Biochemist: The site mixes exposed methionines and isoleucines with charged side chains and loop backbone, so a binder has to cover greasy surface without stranding polar groups. The target is an archaeal NADPH-dependent FMN reductase-like domain-containing protein.

Target sequence: MSYLVISTSLREGSRSKIMAKVLAESVKDSEFFDLQNNPLPMCDGDKCYDLPEVIDFRKKVKNAKGIIMAIPIYNFNVSSGAKNVIELGGKMLYDKVFGFICAAGGKSSYMSVMSFANSLMIDYRCIIIPKFVYALKNDFDGNKITSPEIKQRISELGKDLIRISEALS

Starting minibinder: GSSDDEDEFDEDNKEVLKMNREIFKDLEEFFEELFEEDDDDEDEEEDEEAMEEFQQFMERMTRQFLRALEEIQERRARRG

Modelled complex:
Amino acid sequence: MSYLVISTSLREGSRSKIMAKVLAESVKDSEFFDLQNNPLPMCDGDKCYDLPEVIDFRKKVKNAKGIIMAIPIYNFNVSSGAKNVIELGGKMLYDKVFGFICAAGGKSSYMSVMSFANSLMIDYRCIIIPKFVYALKNDFDGNKITSPEIKQRISELGKDLIRISEALS
Amino acid sequence: GSSDDEDEFDEDNKEVLKMNREIFKDLEEFFEELFEEDDDDEDEEEDEEAMEEFQQFMERMTRQFLRALEEIQERRARRG
């Protein structure tokens, strides 16, 4: 598998998970990794790296050319699940292409992922796709995406993931 | 391969990393210009227009980045 789509939400009815599933279905040679179905421990900087589920996760990260993280935005920042994923991935994240799917309560949090993206660029030499999918509650009806713009942006993000990852490999 | 080939490949990757970081600096600055003001008199239509402008800016930056990647691939092809 060349691409990894990580859904980091732990919430029932997650909007970012809905979008991540749509993207994963549109990207050939991708794996969908859902923290709700594949729970990971809180990173302790030590013993966690010996756990089978963390070892397996790190292998998936190492093998991916590019990664999409789907993130609920809380408190003007990425969710703790997203941060924990990066801590567990650690040095396996070097040189990955990254893209983001964000679900938030309001427009003002659009750039809240930027410090997270900067950390990936600085610490791990990641290349970040400059266009995020950022969706609000009114882009959905229940568990279904109703916004044509969001659907189009998800499709374009998948295409950009492939184009950038292939150009860099 | 030889270490010379690895060094040249690494130099192209450093160029890409630098461009990627500069694009994100530009995105942050543009976002702040569009949404910097106090919110007491903020109109919902103005916010939607600002988000549309920001979306268009991101699309331009992505196209610019993709063109730069294509140029680097062409340089690699010429070098053999």
């Amino acid at each position: 598998m060349s691409y990894l789509v990580i859904s980091t939400s732990l919430r029932e009815g997650s909007r970012s998970k809905i979008m991540a599933k749509v993207l994963a279905e549109s990207v050939k040679d991708s794996e969908f990794f859902d923290l709700q179905n594949n729970p990971l421990p809180m990173c302790d900087g030590d013993k966690c790296y010996d756990l089978p589920e963390v070892i397996d996760f790190r292998k998936k990260v190492k093998n991916a050319k590019g990664i999409i993280m789907a993130i609920p935005i809380y408190n003007f920042n990425v969710s703790s699940g997203a941060k924990n994923v990066i801590e567990l991935g650690g040095k396996m994240l070097y040189d990955k292409v990254f893209g983001f799917i964000c679900a938030a309560g309001g427009k003002s949090s659009y750039m809240s992922v930027m410090s997270f993206a900067n950390s990936l660029m600085i610490d791990y030499r990641c290349i970040i796709i400059p266009k995020f999918v950022y969706a609000l509650k009114n882009d959905f009806d229940g568990n279904k995406i109703t916004s044509p713009e969001i659907k189009q942006r998800i499709s374009e993000l998948g295409k950009d993931l492939i184009r950038i990852s292939e150009a860099l490999s | 391969g030889s270490s010379d080939d690895e060094d040249e490949f690494d130099e192209d990757n450093k160029e890409v990393l630098k461009m990627n970081r500069e694009i994100f600096k530009d995105l942050e600055e543009f976002f702040e210009e569009l949404f910097e003001e106090d919110d007491d008199d903020e109109d919902e239509e103005e916010d939607e227009e600002a988000m549309e402008e920001f979306q268009q800016f991101m699309e331009r930056m992505t196209r610019q980045f993709l063109r730069a990647l294509e140029e680097i691939q062409e340089r690699r092809a010429r070098r053999g």

Structural biologist: All structures and binding effects here are computed, and none is measured. Two binder helices lie across the site. Helix 1 runs along the target's I127 to P130 loop toward M111, while helix 2 stretches from the target's K107 and Y110 to A167.

Biochemist: Does the binder's N20I+Q55E variant hold the target more tightly?

Structural biologist: Seemingly not; its predicted grip loosens drastically, and no reliable bound structure emerges. N20, in helix 1, lies against the target's I127 and I128 and hydrogen-bonds to the I128 backbone. Isoleucine cannot make that bond, a plausible cost, though Q55 in helix 2, beside the target's R153, changes too.

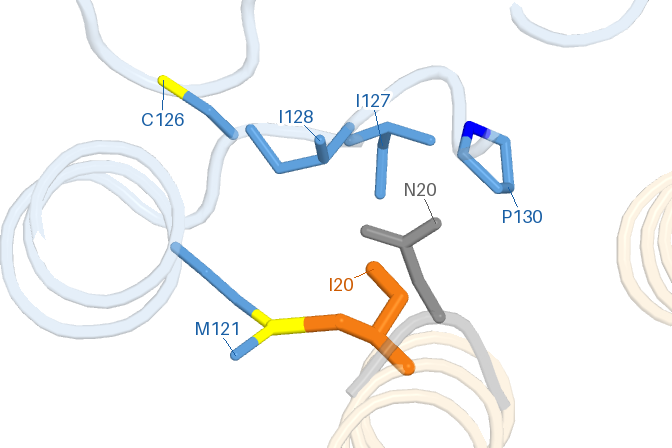
N20I near target I127, I128 and P130, with the old side chain gray, the new one orange and target residues blue. Dashes in these pictures mark polar contacts in a single prediction; the text follows the consensus of the predictions, so the two can differ.

Biochemist: Would L69Y+Q73T make a stronger or weaker binder?

Structural biologist: Much weaker, by prediction. In helix 2, L69 rests on the target's I164 and A167. Tyrosine gains L168 and a hydrogen bond to the A167 backbone but leaves I164, while T73 only grazes A167, where glutamine sat snugly. The ring may be too bulky here.

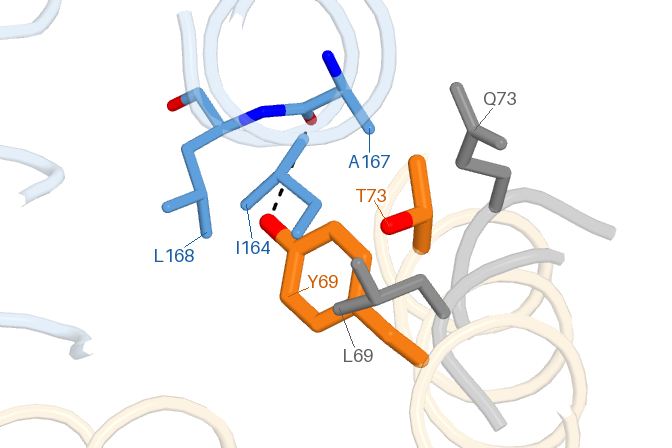
L69Y+Q73T beside target I164, A167 and L168.

Biochemist: Is E28L+F54S better, worse or the same as the working design?

Structural biologist: Predicted binding is worse. L28 in helix 1 reaches the target's M114, which glutamate only brushed. But F54 in helix 2 covers the target's Y110 and M111, and serine keeps only Y110. Losing that hydrophobic cover probably outweighs the gain.

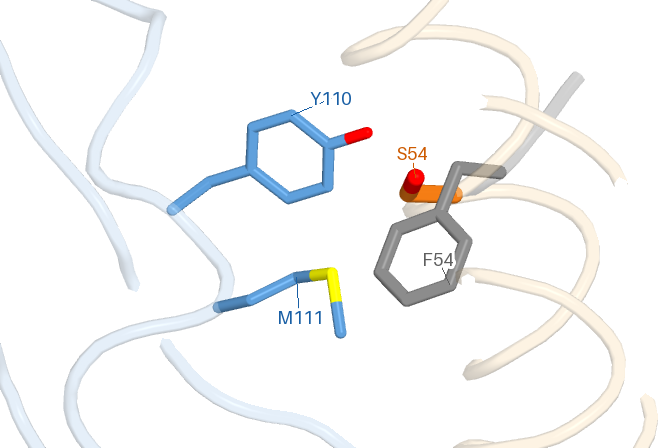
F54S beside target Y110 and M111.

Biochemist: Does E28A+Q55N tighten the hold?

Structural biologist: Seemingly not; the modelled grip stays similar, so the starting design remains our working design. Position 28 has little contact either way. N55 stays against the target's R153 and adds a hydrogen bond to Y110, with no evident net benefit.

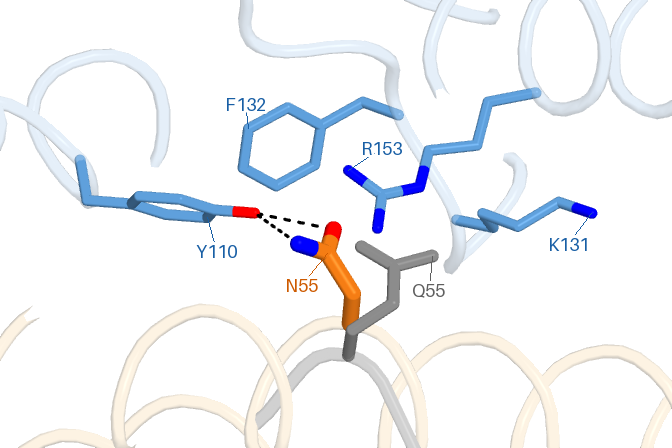
Q55N among target Y110, K131, F132 and R153.

Biochemist: With N20M+T62M, would you expect stronger or weaker binding?

Structural biologist: Weaker. M20 touches the target's M121, I128 and P130 but forfeits the backbone hydrogen bond. In helix 2, M62 settles against the target's I129, P130 and D160, where threonine made little contact. Both designs lacking N20 fall behind, suggesting that grease cannot replace its amide, although each has a second substitution.

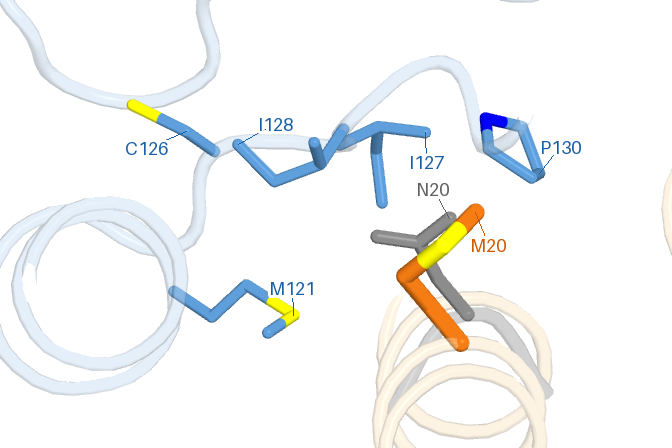
N20M near target M121, I127, I128 and P130.

Biochemist: How does F24Y+M58W compare with the working design?

Structural biologist: It is predicted to bind worse. F24 in helix 1 nestles among the target's M114, M121, the I128 to P130 stretch and F132. Tyrosine loses F132, gains A117 and hydrogen-bonds to the I129 backbone. In helix 2, W58 keeps methionine's partners, target Y110 and K131, and adds F132 and a bond to the P130 backbone. The added contacts don't explain the decline, though crowding might.

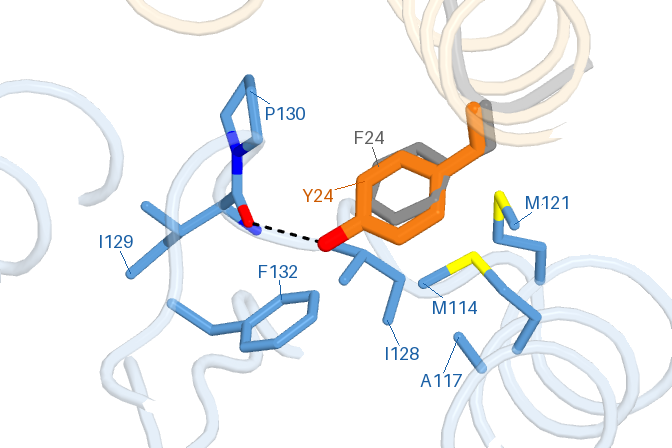
F24Y among target M114, A117, M121, I129 and F132.

Biochemist: Does L17A+L27V grip more tightly?

Structural biologist: Seemingly not; the computed grip loosens. Both substitutions shorten helix 1 side chains. L17 leans on the target's R125 and I127, which alanine scarcely reaches. Position 27 is marginal before and after, so I suspect the lost L17 packing.

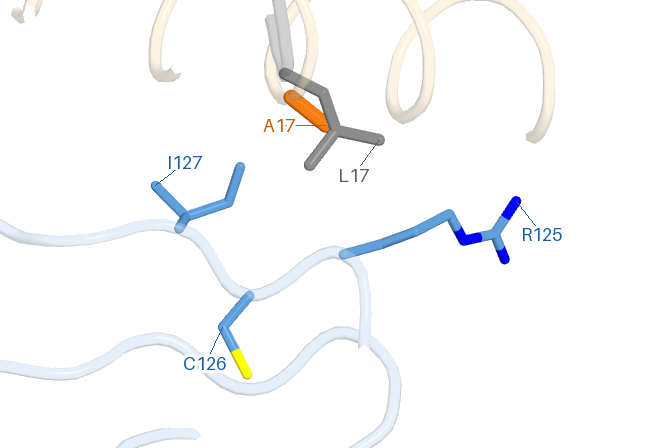
L17A beside target R125, C126 and I127.

Biochemist: Would you call F31Y+M58E stronger or weaker?

Structural biologist: Stronger in the predictions, and it becomes the working design. Y31 in helix 1 preserves the ring's contacts with target Y110 and M111. E58 still lies along the target's K131, but now hydrogen-bonds to Y110 and forms a salt bridge with R153. A carboxylate seems well matched to those neighbours, though Y31 may share the credit.

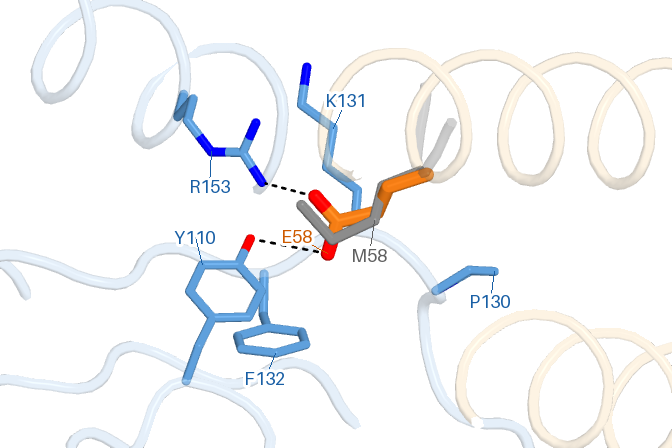
M58E among target Y110, K131, F132 and R153.

Biochemist: Is Y31M+E58F better, worse or the same?

Structural biologist: Far worse, by prediction. M31 keeps the target's M111 but lets go of Y110. F58 contacts target Y110 and P130 through F132, yet gives up the hydrogen bond and salt bridge. Broader packing apparently cannot repay these losses.

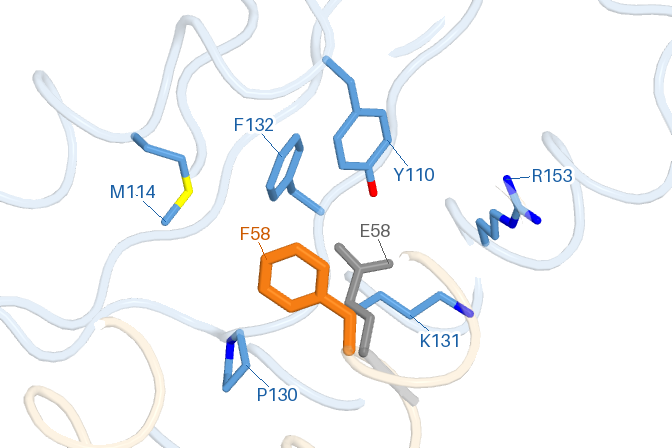
E58F among target Y110, P130, K131, F132 and R153.

Biochemist: Does F24L+F65L hold on more tightly?

Structural biologist: Seemingly yes; predicted binding improves, and both are carried forward. L24 retains the target's M114, M121, I128 and P130, dropping I129. In helix 2, L65 only skims I127 and I164, where phenylalanine pressed against them. Meanwhile the binder's N20 reaches M121, T62 meets D160, and E58 hydrogen-bonds to the F132 backbone. Smaller side chains may let the helices seat better.

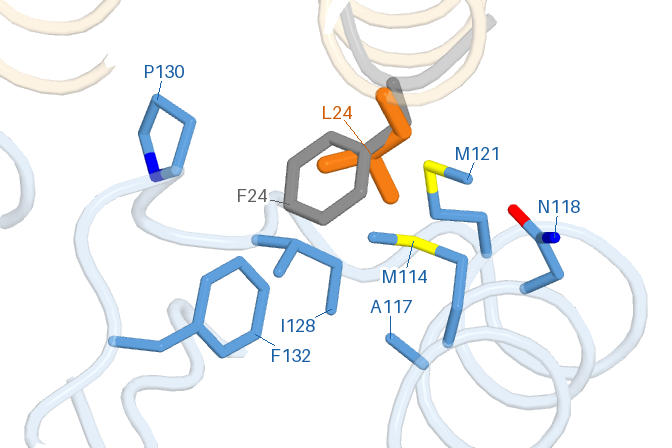
F24L among target M114, M121, I128 and P130.

Biochemist: Would Y31D+E59K be stronger or weaker?

Structural biologist: Much weaker, as modelled. In this working design, Y31 covers target Y110 and M111 and hydrogen-bonds to the K107 backbone; aspartate keeps only M111. E59 in helix 2 forms a salt bridge with the target's K131, despite lying near the acidic E156 and D160. Lysine escapes that repulsion but loses the bridge, and E58 loses its bond to F132. Either substitution could be responsible.

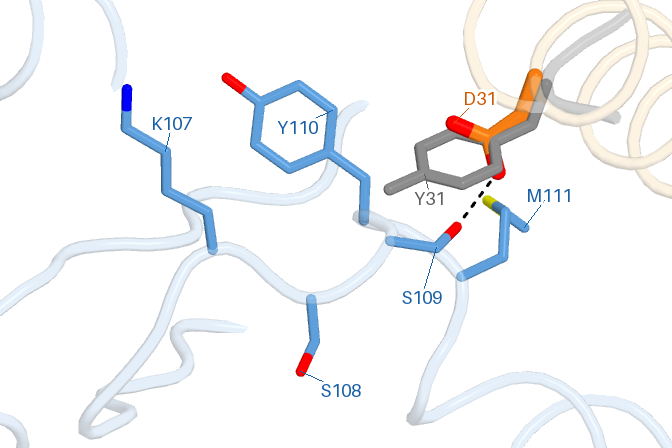
Y31D near target K107, Y110 and M111.

Biochemist: Where does E58F+E59H stand against the working design?

Structural biologist: Predicted binding is far worse, with no trustworthy placement on the target. The pair removes the carboxylates that partner the target's R153 and K131, which probably strips this region of its electrostatic anchoring.

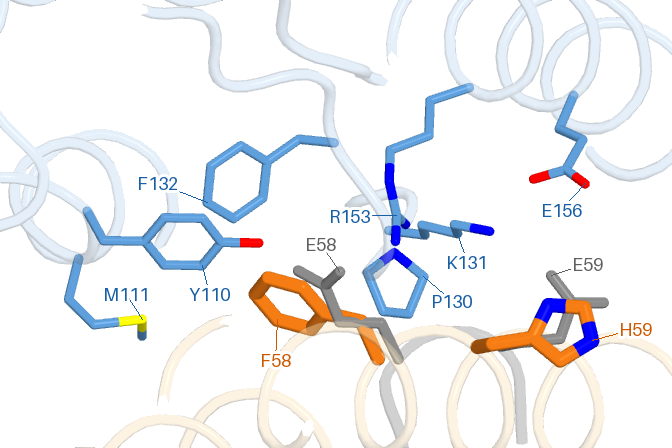
E58F+E59H near target Y110, K131, R153 and E156.

Biochemist: Does E58F+T62N give a firmer grip?

Structural biologist: Seemingly not; the predicted grip loosens sharply, again leaving the bound arrangement uncertain. E59 remains, but E58 goes, along with the threonine resting on target P130 and D160. F58 has now fared badly alongside three different substitutions, which implicates the loss of E58 without isolating it.

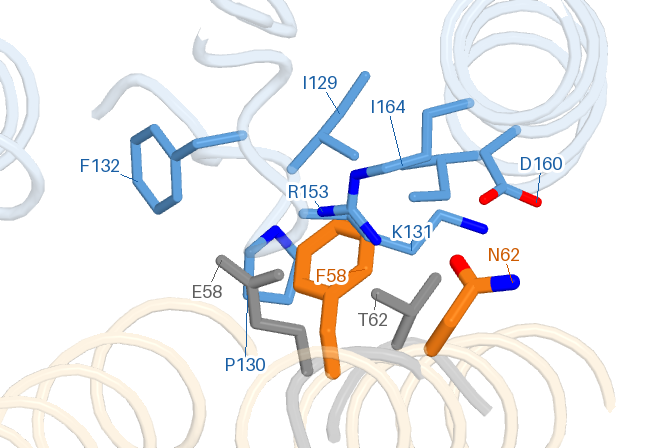
E58F+T62N laid onto the earlier design's pose, near target P130, K131, R153 and D160.

Biochemist: Do you expect E59D+L69M to be stronger or weaker?

Structural biologist: Neither; it is predicted to be comparable, and the working design stays. D59 keeps the salt bridge to target K131 and adds one to R153, though still near E156. M69 touches target I164, A167 and L168, just as leucine does. Both substitutions conserve the chemistry, which probably explains the tolerance.

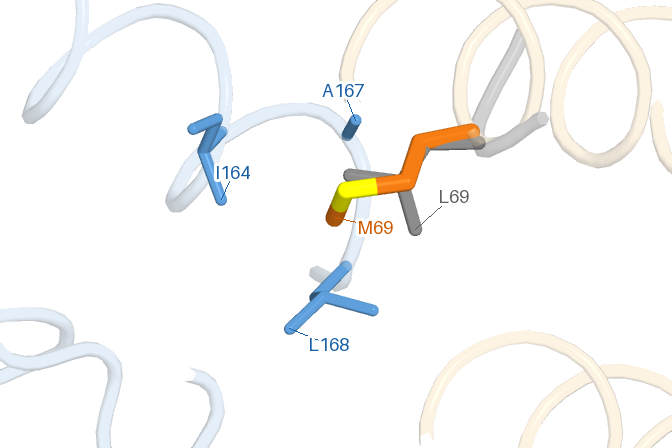
L69M beside target I164, A167 and L168.

Biochemist: Is D47Y+L69A better, worse or the same?

Structural biologist: Better in computed binding, so it becomes the working design. Y47 in helix 2 lies against the target's K107, which aspartate hardly reached; a ring can pack along lysine's hydrocarbon stem. A69 keeps only L168, but the binder's V16 regains contact with L168 and L65 closes onto I127. Less bulk at 69 may let these neighbours approach.

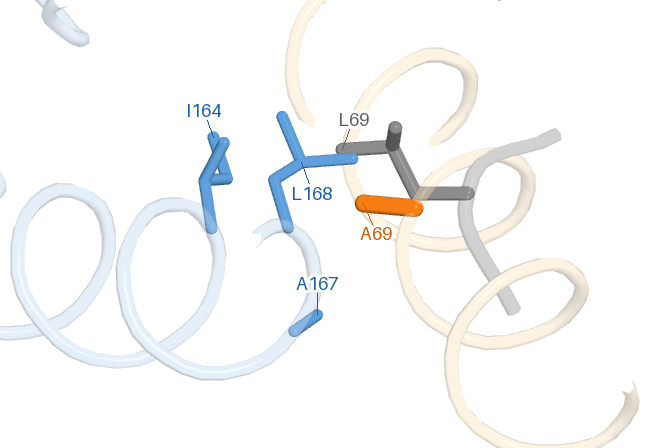
L69A beside target I164, A167 and L168.

Biochemist: Does M51V+A69M hold the target more tightly?

Structural biologist: Seemingly not; the modelled grip slackens. M51 in helix 2 rests on the target's Y110, which the shorter valine only grazes. M69 recovers I164 and A167, but the binder's L65 leaves I127 and its R76 loses a hydrogen bond to the L168 backbone. That fits a preference for alanine at 69, though V51 could also explain the decline.

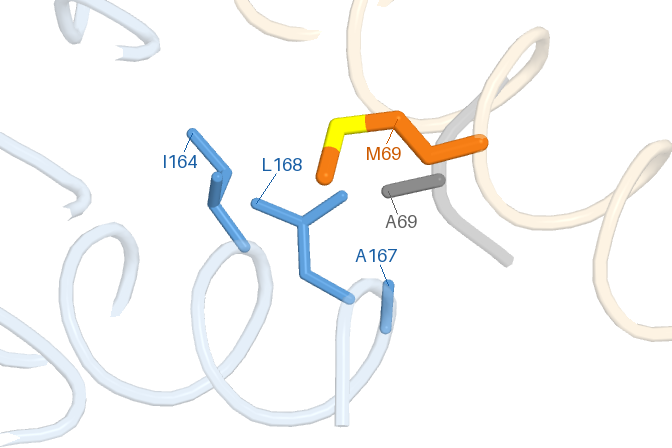
A69M beside target I164, A167 and L168.

Biochemist: Would L27M+D39A be stronger or weaker?

Structural biologist: Neither; predicted binding is about level, so it isn't adopted. L27 by now rests on target M114 and P130, and methionine adds F132 without evident gain. Position 39, in the binder's loop, makes no lasting target contact with either side chain.

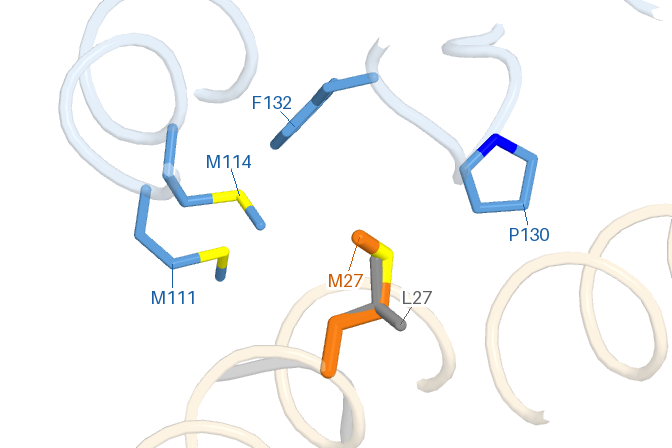
L27M among target M111, M114, P130 and F132.

Biochemist: Which design comes out best overall?

Structural biologist: The one carrying F24L+F31Y+D47Y+M58E+F65L+L69A. It is predicted to bind far better than the start, with a confidently modelled interface.

Final sequence: GSSDDEDEFDEDNKEVLKMNREILKDLEEFYEELFEEDDDDEDEEEYEEAMEEFQQFEERMTRQLLRAAEEIQERRARRG

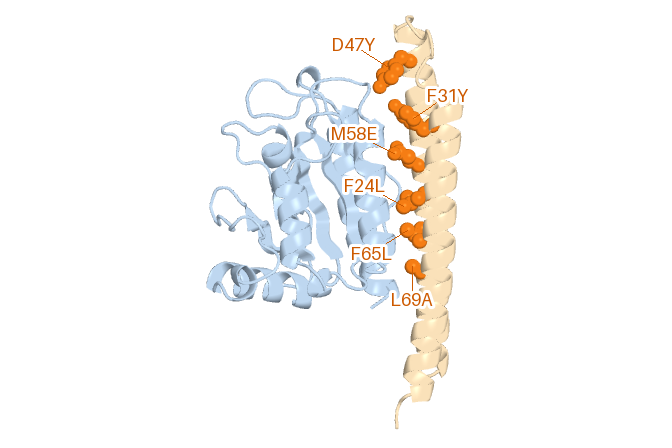
The final complex, with the target pale blue, the binder pale orange and side chains that differ from the start as orange spheres.

Biochemist: So what does this target want from a binder?

Structural biologist: Substitutions came in pairs, so individual preferences are inferences. The predictions favor a hydrophobic face with well-placed polar anchors. On the binder, that means N20 bonding to the target's I128 backbone, E58 engaging Y110, F132 and R153, and an acid at 59 for K131. They favor aromatic rings at binder positions 31 and 54, plus M51, around the target's Y110 and M111, and perhaps tyrosine at 47 against K107. Leucines at 17, 24 and 65 suit the surface around the target's I127 to P130 loop, with alanine at 69 beside L168.

The predictions argue against hydrophobic replacements for N20, aromatics at 58, losing the acid at 59, tyrosine at 24 or 69, and trimming 17, 31, 51 or 54. Extra contact alone is a poor guide here, since several designs add packing and still lose predicted affinity.